A nanobody against a PqqD family protein from Paracoccaceae

The starting design is a 115-residue nanobody that lays its CDR3 loop between a strand and the helices of its target, a PqqD family protein from Paracoccaceae, with CDR1 alongside. All structures and binding effects described here are computed, not measured.

Target sequence: MMRAIVTCEFRGGIMQASIDRNAIYRASVSAIESRLGDETVLLHVVSGTYFGLDLVGSLIWSRMKIGETLGDVCVSVRDHFPSAPPGLETDVAAFMEQLIAQDLIEEIT

Starting design: QVQLVESGGGLVQAGGSLRLSCAASGFTYSIKLSAWYRQAPGKEREWVAAIDGDTGDTKYADSVKGRFTISRDNAKNTVYLQMNSLKPEDTAVYYCYVRRFMKYWGQGTQVTVSA

Computed backbone of the complex, before any changes:
């Protein structure tokens, strides 16, 4: 099945591969999560790096790991934080790209 | 990778001024909150000041209102803390804190205010 590929222009003028808005993701096998109150802490077991997520980041993580798409995640964020600024979807996409780059999420094939 | 580089700490006499800087790099999305915290010996880390990256709104702890000013240079992705009328009780390690989805802390910079 062909997947839609979304390309974002990156600051600095270099076109880079971006997240697939229709793809489904899961937690990387290298990522261990724990909770601190309503917020999530992630440990990448290979690198030994800890990542603290804030409340919004924890919501995004909780939805992505159960198979929500970028579009569904953005709806969930808007529902929980209705006063979010117009650039939310772009920032969520960039955050998801960071999670991929840190090997915290991976695409389901 | 995300990096926070703090600078501007040091030794200063009471009544003096210091300006702290925290340069953030490696972000591919906007920073929502930038803040300064401090921790004196034997005390818990306490919040000092914050600036909202979307609105520019600032907030201050009561102990520093009127003496400290937080500001941001969006082009440099750098947050500043201007500290005036320093008192010995301002002596602490000052930590830069930034977040948008993930939370990041600096390593801290020492501020020492002599009587």
């Amino acid at each position: 099945m062909m997947r839609a590929i979304v390309t974002c222009e990156f600051r600095g003028g270099i076109m880079q591969a971006s997240i697939d808005r229709n793809a489904i993701y899961r937690a990387s096998v290298s990522a261990i999560e724990s909770r601190l109150g309503d917020e999530t802490v992630l440990l990448h077991v290979v690198s030994g790096t800890y990542f603290g997520l804030d409340l919004v980041g924890s919501l995004i993580w909780s939805r992505m790991k159960i198979g929500e798409t970028l579009g569904d995640v953005c709806v969930s964020v808007r529902d929980h934080f209705p006063s979010a600024p117009p650039g939310l979807e772009t920032d969520v996409a960039a955050f998801m790209e960071q999670l991929i780059a840190q090997d915290l999420i991976e695409e389901i094939t | 990778q995300v990096q926070l580089v703090e600078s501007g700490g040091g030794l200063v006499q009471a009544g003096g001024s210091l300006r702290l800087s925290c340069a953030a790099s490696g972000f591919t999305y906007s920073i929502k909150l930038s803040a300064w915290y401090r921790q004196a010996p034997g005390k818990e880390r306490e919040w000092v000041a914050a600036i909202d990256g979307d609105t520019g709104d600032t907030k201050y702890a009561d102990s520093v209102k009127g003496r400290f000013t937080i500001s941001r240079d969006n082009a440099k992705n750098t947050v500043y803390l201007q500290m005036n009328s320093l008192k010995p009780e301002d002596t602490a390690v000052y930590y830069c804190y930034v977040r948008r989805f993930m939370k990041y802390w600096g390593q801290g910079t020492q501020v020492t205010v002599s009587a």

Residues are numbered sequentially along each chain, without an antibody numbering scheme. In CDR3, Phe101 sits among target Val56, Gly57, Ile60, Asp91, Val92 and Phe95, while Met102 rests on target Phe51, Leu53 and Phe95. Binder Arg99, Arg100 and Lys103 form salt bridges with target Asp54, Asp91 and Glu39, respectively. In CDR1, Tyr29 lies along the target helix spanning Asp91 to Gln98. Mutations always refer to the binder, and each variant is compared with its parent, the best design up to that point.

If the binder is edited by Lys103Ser + Tyr104Arg, it is predicted to bind less strongly. In the parent, Lys103 pairs with target Glu39 and Tyr104 hydrogen-bonds to target Gln98. Serine is probably too short to reach the glutamate, but the variant has no reliable pose, and either mutation could contribute.

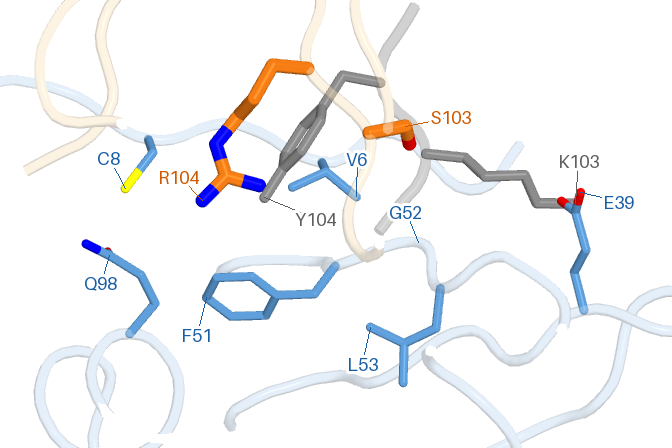
Lys103Ser + Tyr104Arg near target Glu39 and Gln98, with old side chains gray, new ones orange and target residues blue. Dashes in these pictures mark polar contacts in a single prediction; the discussion ignores those that don't recur across predictions.

With Thr28Ile + Arg100Glu + Met102Glu, the binder is expected to bind far less avidly, and it cannot be placed with confidence. Thr28 only grazes target Ala94, so the CDR3 mutations are the likelier causes. One would set a negative charge against target Asp91, and the other would bring a charge onto the hydrophobic surface that Met102 covers.

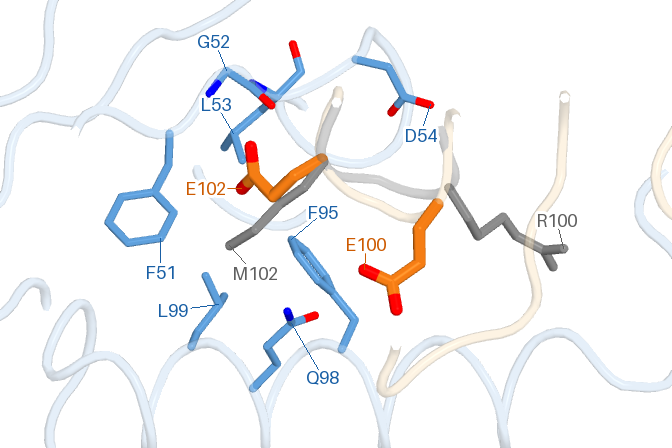
Met102Glu and Arg100Glu, laid onto the parent's pose, near target Phe51, Leu53 and Phe95.

Benchmarked against the parent, the Ser30Tyr variant ranks lower for predicted binding. Ser30, in CDR1, hydrogen-bonds to target Asp91. No dependable pose emerges with tyrosine, perhaps because its large ring does not fit so close to the helix.

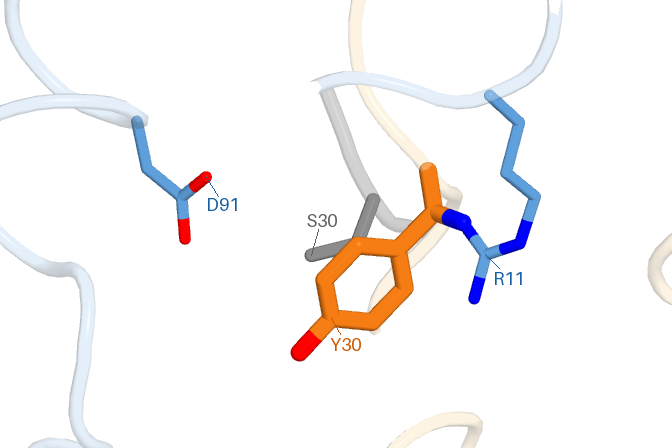
Ser30Tyr near target Arg11 and Asp91.

Once Thr28Arg is in the sequence, computed affinity is about unchanged. The longer side chain packs against target Glu97 and Gln98, where threonine only brushed Ala94. These contacts bring no evident gain, possibly because fixing a flexible side chain costs as much as it returns. The starting design remains the parent.

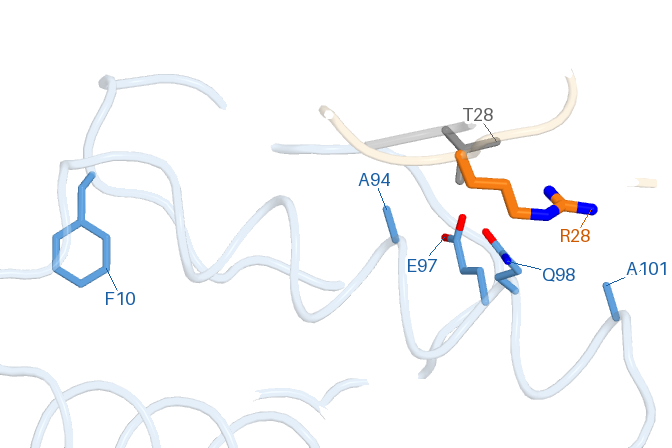
Thr28Arg near target Ala94, Glu97 and Gln98.

Lys103Ser on its own is predicted to be strongly unfavorable for binding, leaving no trustworthy pose. Besides pairing with target Glu39, Lys103 packs on target Gly52, Leu53 and Asp54 and makes a main-chain hydrogen bond with Gly52. Serine could in principle keep that bond, so the loss points to the side chain's reach and packing. The contacts do not explain why the penalty is milder alongside Tyr104Arg.

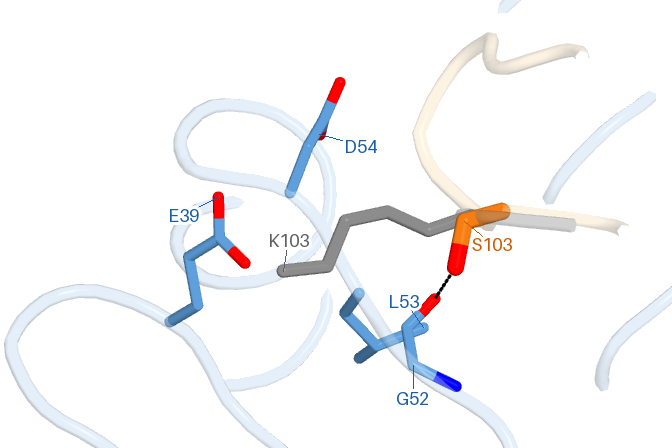
Lys103Ser near target Glu39, Gly52, Leu53 and Asp54.

For the Asp54Asn + Phe101Lys + Met102Ser variant, the predicted strength of binding shrinks sharply, and the pose becomes uncertain. The binder's own Asp54, in CDR2, contacts only target Pro85. The other mutations replace both central hydrophobic side chains with a charged one and a small polar one, which plausibly leaves the patch around target Phe95 without a suitable partner.

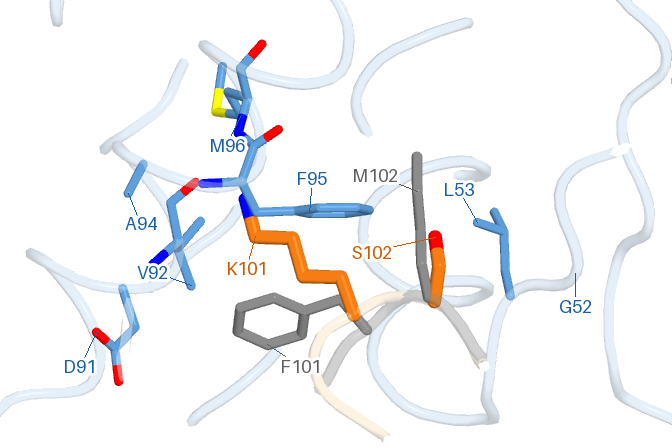
Phe101Lys and Met102Ser, laid onto the parent's pose, near target Leu53, Val92 and Phe95.

If the binder carries Thr28Tyr + Gly53Asn + Lys103His, it is predicted to bind more strongly. Tyr28 reaches target Glu9, while position 53 in CDR2 makes no lasting contact before or after. His103 trades the salt bridge with target Glu39 for a hydrogen bond, keeps the main-chain bond to Gly52 and still packs on Gly52 and Asp54. A salt bridge therefore seems dispensable here, although the gain cannot be assigned to one mutation. This variant becomes the parent.

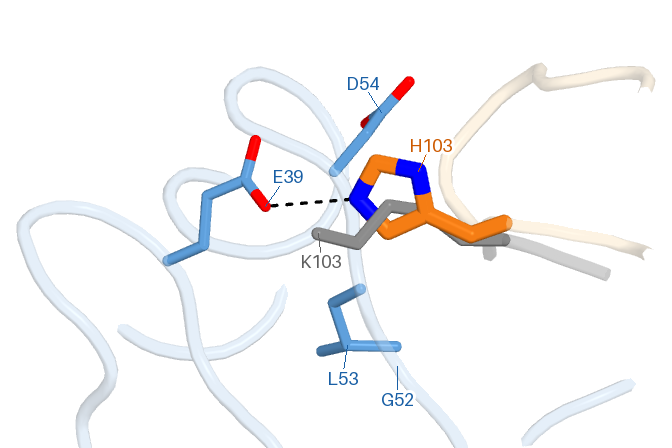
Lys103His near target Glu39, Gly52 and Asp54.

With Tyr28Thr + His103Ser, the binder may well bind far less avidly, according to the model. The mutations remove the ring that meets target Glu9 and the one that bonds to Glu39, and no convincing pose remains. The result echoes the earlier serine at 103, though the reversion at 28 may add to it.

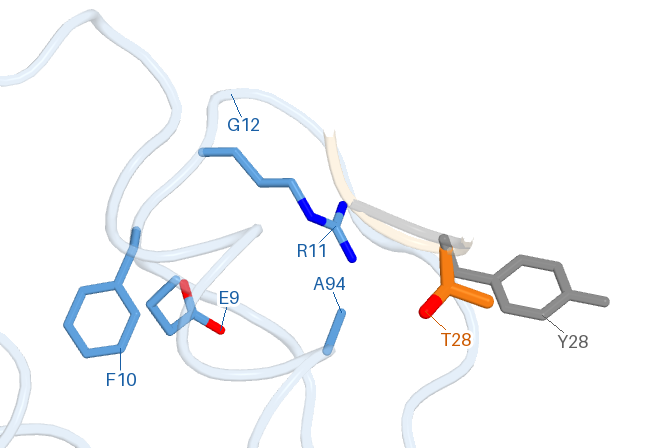
Tyr28Thr near target Glu9, Phe10 and Ala94.

Against the parent, the Tyr29Phe + Phe101Glu variant ranks far lower for predicted binding and has no settled pose. The first mutation removes the hydroxyl available to target Gln98. The second is chemically more drastic, since it would bury a carboxylate in a largely hydrophobic pocket bordered by the target's acidic Asp91.

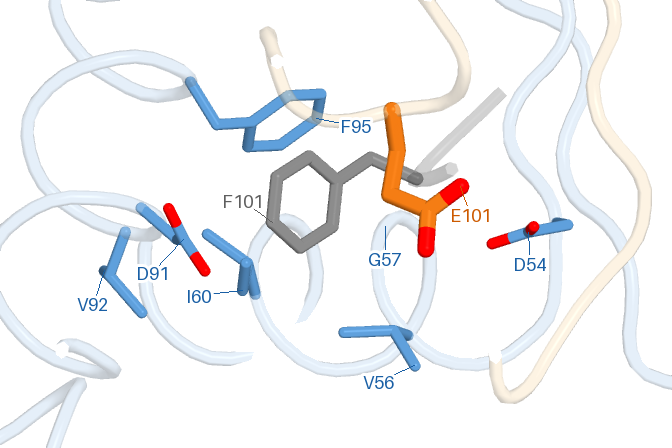
Phe101Glu near target Val56, Ile60, Asp91 and Phe95.

Once Tyr28Thr + Asp54Ser + His103Ser is in the sequence, expected affinity is much lower, again without a reliable pose. Binder Asp54 hardly reaches target Pro85 in this parent. Changing it does not rescue the other two mutations, which give up the side-chain contacts with target Glu9 and Glu39.

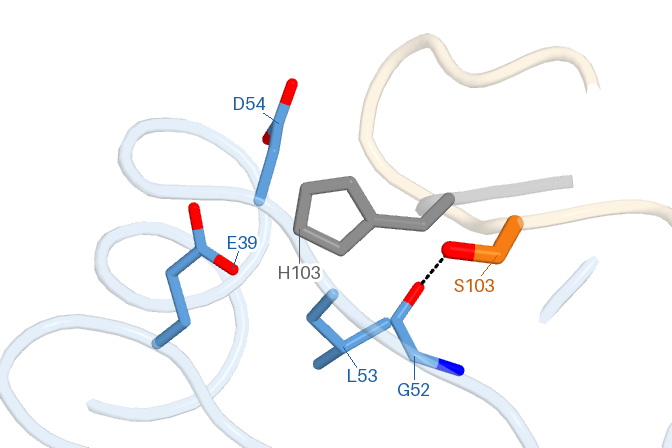
His103Ser near target Glu39, Gly52 and Asp54.

The combination Tyr28Trp + Arg99Tyr + Phe101Val is computed to be highly unfavorable for binding, and its placement is uncertain. It enlarges the ring beside target Glu9, removes the charge paired with target Asp54 and shrinks the pocket residue. Valine is hydrophobic, but probably too short to span the space between target Ile60 and Phe95. The three effects cannot be separated.

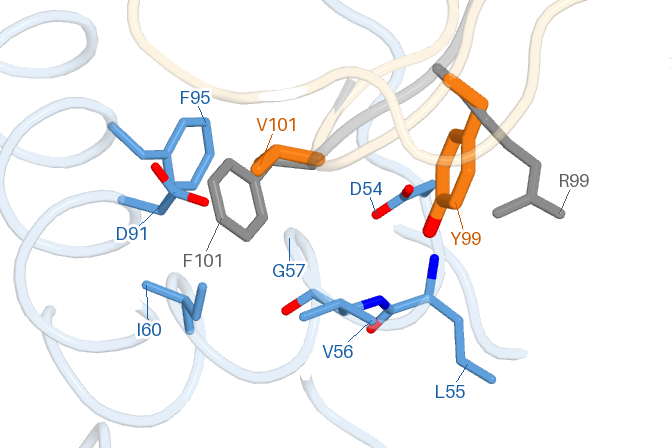
Phe101Val and Arg99Tyr, laid onto the parent's pose, near target Asp54, Ile60 and Phe95.

For the Tyr28Asn + Phe101Tyr + His103Phe variant, modelled binding weakens greatly and no firm pose is found. Asparagine gives up the ring at target Glu9, tyrosine adds a hydroxyl to the pocket residue, and phenylalanine cannot hydrogen-bond to target Glu39. Keeping both CDR3 positions aromatic is evidently not enough in this combination.

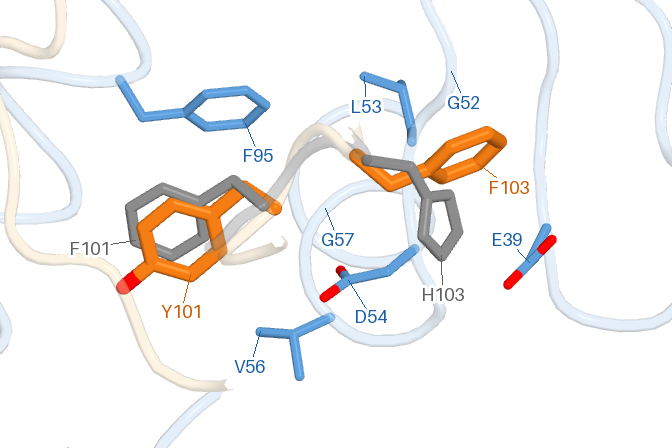
Phe101Tyr and His103Phe near target Glu39, Val56 and Phe95.

If Tyr29Phe is made alone, the binder is predicted to bind more strongly. The ring still packs on target Asp91, Ala94, Phe95 and Gln98, and only the hydrogen bond to Gln98 disappears. Packing thus appears to matter more than the hydroxyl, although the contacts do not explain the gain. The result also implicates Phe101Glu in the earlier loss with this mutation. Phe29 is carried forward.

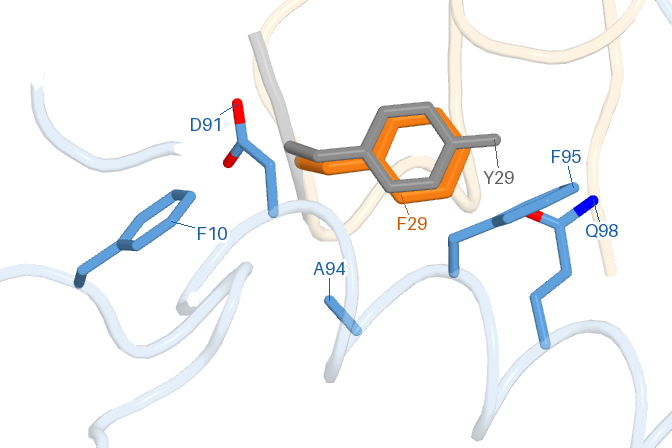
Tyr29Phe near target Asp91, Ala94, Phe95 and Gln98.

With Arg99Phe + Tyr104Thr, the binder is expected to bind far less avidly, and it lacks a credible pose. Phenylalanine cannot replace the salt bridge to target Asp54, and threonine is probably too short for the hydrogen bond to target Gln98. Polar contacts on both flanks of the hydrophobic center are thus at stake.

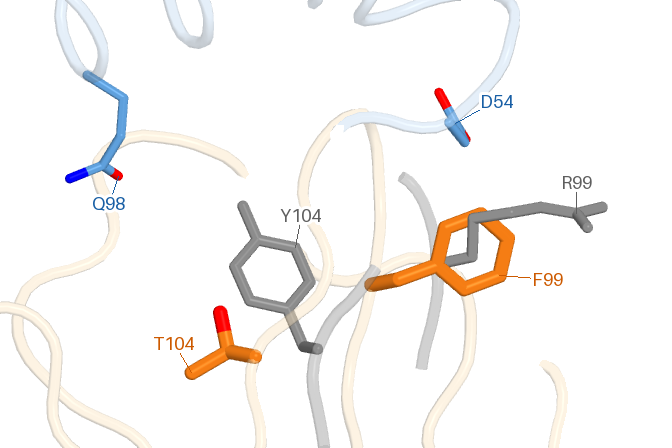
Arg99Phe + Tyr104Thr near target Asp54 and Gln98.

Compared with the parent, the Phe29Tyr + Ser30Pro variant ranks higher for predicted binding. Pro30 gives up the serine's hydrogen bond and only skims target Asp91, and the pose shifts. Tyr29 leaves Asp91 but regains its bond to Gln98, while Tyr28 now packs on target Ala94 and Glu97 and forms a hydrogen bond to Gln98 involving the backbone. Because Tyr29 merely undoes the previous gain, proline is the likely source, perhaps by stiffening CDR1 in a shape that suits the helix. This variant becomes the parent.

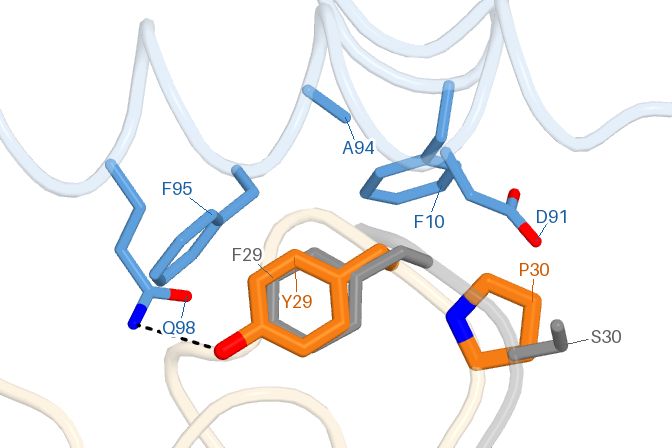
Phe29Tyr + Ser30Pro near target Asp91, Ala94, Phe95 and Gln98.

Once Arg99Tyr alone is in the sequence, predicted affinity is much lower and the pose is no longer dependable. Arg99 both packs against target Asp54 and pairs with its charge. A neutral ring offers bulk without that charge, so the salt bridge appears important, in keeping with both earlier aromatic substitutions here.

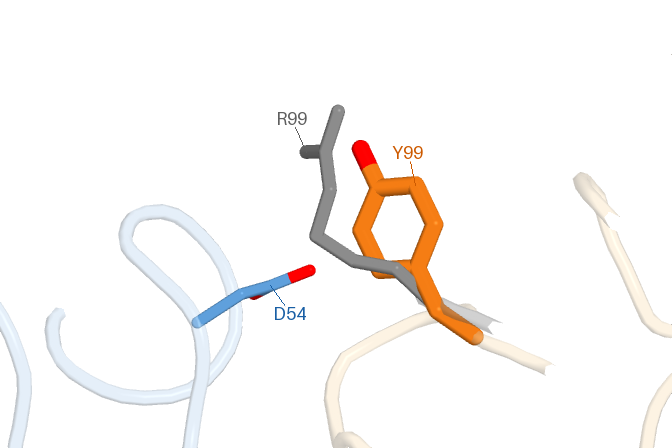
Arg99Tyr beside target Asp54.

Tyr29Val + Arg100Pro + Phe101Tyr is predicted to be very unfavorable for binding, with no clear pose. Valine removes the ring lying on target Ala94, Phe95 and Gln98, and tyrosine again makes the pocket residue more polar. Proline abolishes the salt bridge to target Asp91 and may distort CDR3 just where its backbone bonds to target Asp54.

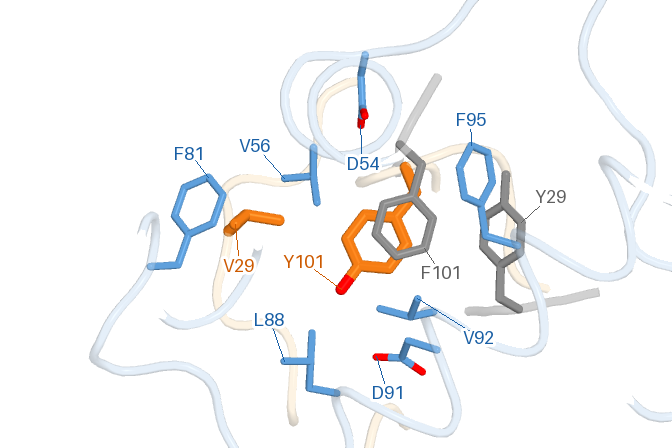
Phe101Tyr and Tyr29Val near target Val56, Asp91, Val92 and Phe95.

For the Tyr28Thr + Pro30Ser + His103Phe variant, the computed strength of binding falls steeply. In a shifted pose, Thr28 just brushes target Ala94, Ser30 barely meets Asp91, and binder Tyr29 and Arg100 lose their packing on target Gln98 and Asp91, respectively. Phe103 keeps the main-chain bond to target Gly52 and packs on Glu39 but cannot hydrogen-bond to it. A looser CDR1 and the missing polar partner may both contribute.

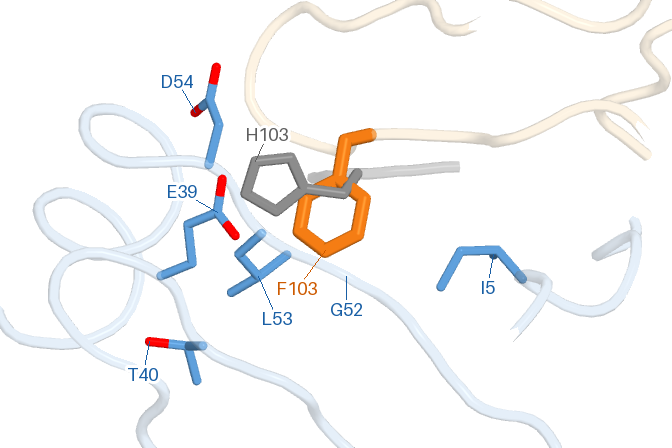
His103Phe near target Glu39, Gly52 and Leu53.

If the binder is edited by Tyr29Phe + Arg100Lys + Phe101Tyr, it is predicted to bind far less strongly. Lys100 preserves the salt bridge to target Asp91, and Tyr101 stays in the pocket, gaining target Gly57 but losing Val92. The pose shifts, and both Tyr28 and Phe29 are left without hydrogen bonds to target Gln98. The hydroxyl at 101 is a plausible cause, since every variant carrying it fares poorly, but it is never tested alone.

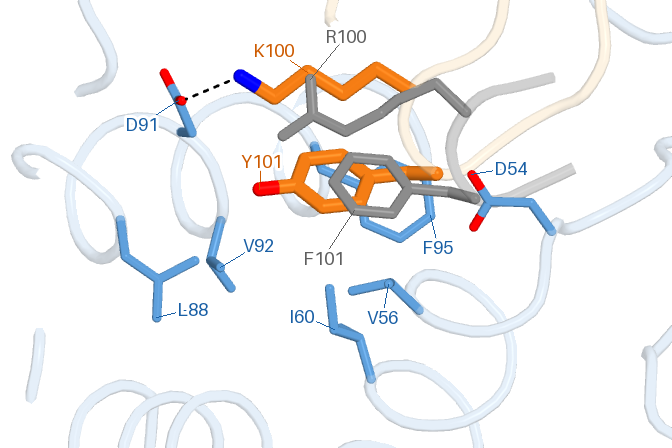
Phe101Tyr and Arg100Lys near target Val56, Asp91, Val92 and Phe95.

The best design overall is the one produced by Phe29Tyr + Ser30Pro, which differs from the start by Thr28Tyr + Ser30Pro + Gly53Asn + Lys103His. It ranks far above the start for predicted binding, and its interface is modelled with confidence.

Final design: QVQLVESGGGLVQAGGSLRLSCAASGFYYPIKLSAWYRQAPGKEREWVAAIDNDTGDTKYADSVKGRFTISRDNAKNTVYLQMNSLKPEDTAVYYCYVRRFMHYWGQGTQVTVSA

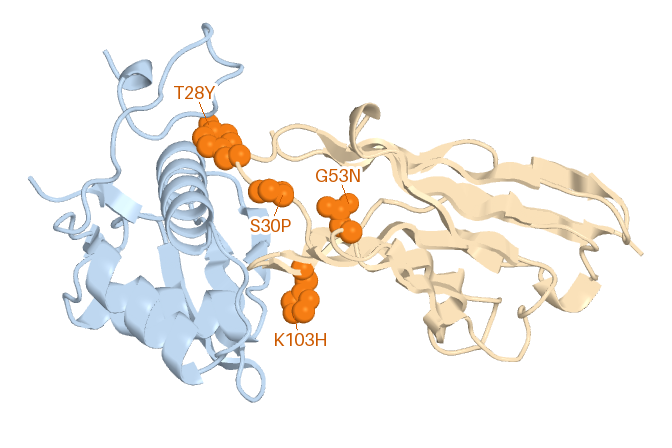
The final complex, with the target pale blue, the binder pale orange and side chains that differ from the start as orange spheres.

On this target, the predictions favor a hydrophobic CDR3 center flanked by partners for acidic residues. Binder Phe101 fills the pocket at target Val56, Ile60, Val92 and Phe95, and Met102 covers target Phe51 and Leu53, although neither is mutated in isolation. Around them, the preferred residues are Arg99 for target Asp54, Arg100 for Asp91, and a hydrogen-bond donor at 103 that reaches Glu39, with histidine or lysine both serving. Tyr104 supplies a bond to target Gln98. In CDR1, the predictions favor aromatic rings at 28 and 29 against the target helix from Ala94 to Gln98, followed by proline at 30. They most clearly disfavor tyrosine at 30 or 99 and serine at 103. On evidence from combined mutations, charged, polar or smaller residues at 101 and 102, and loss of the positive charge at 100, are also best avoided.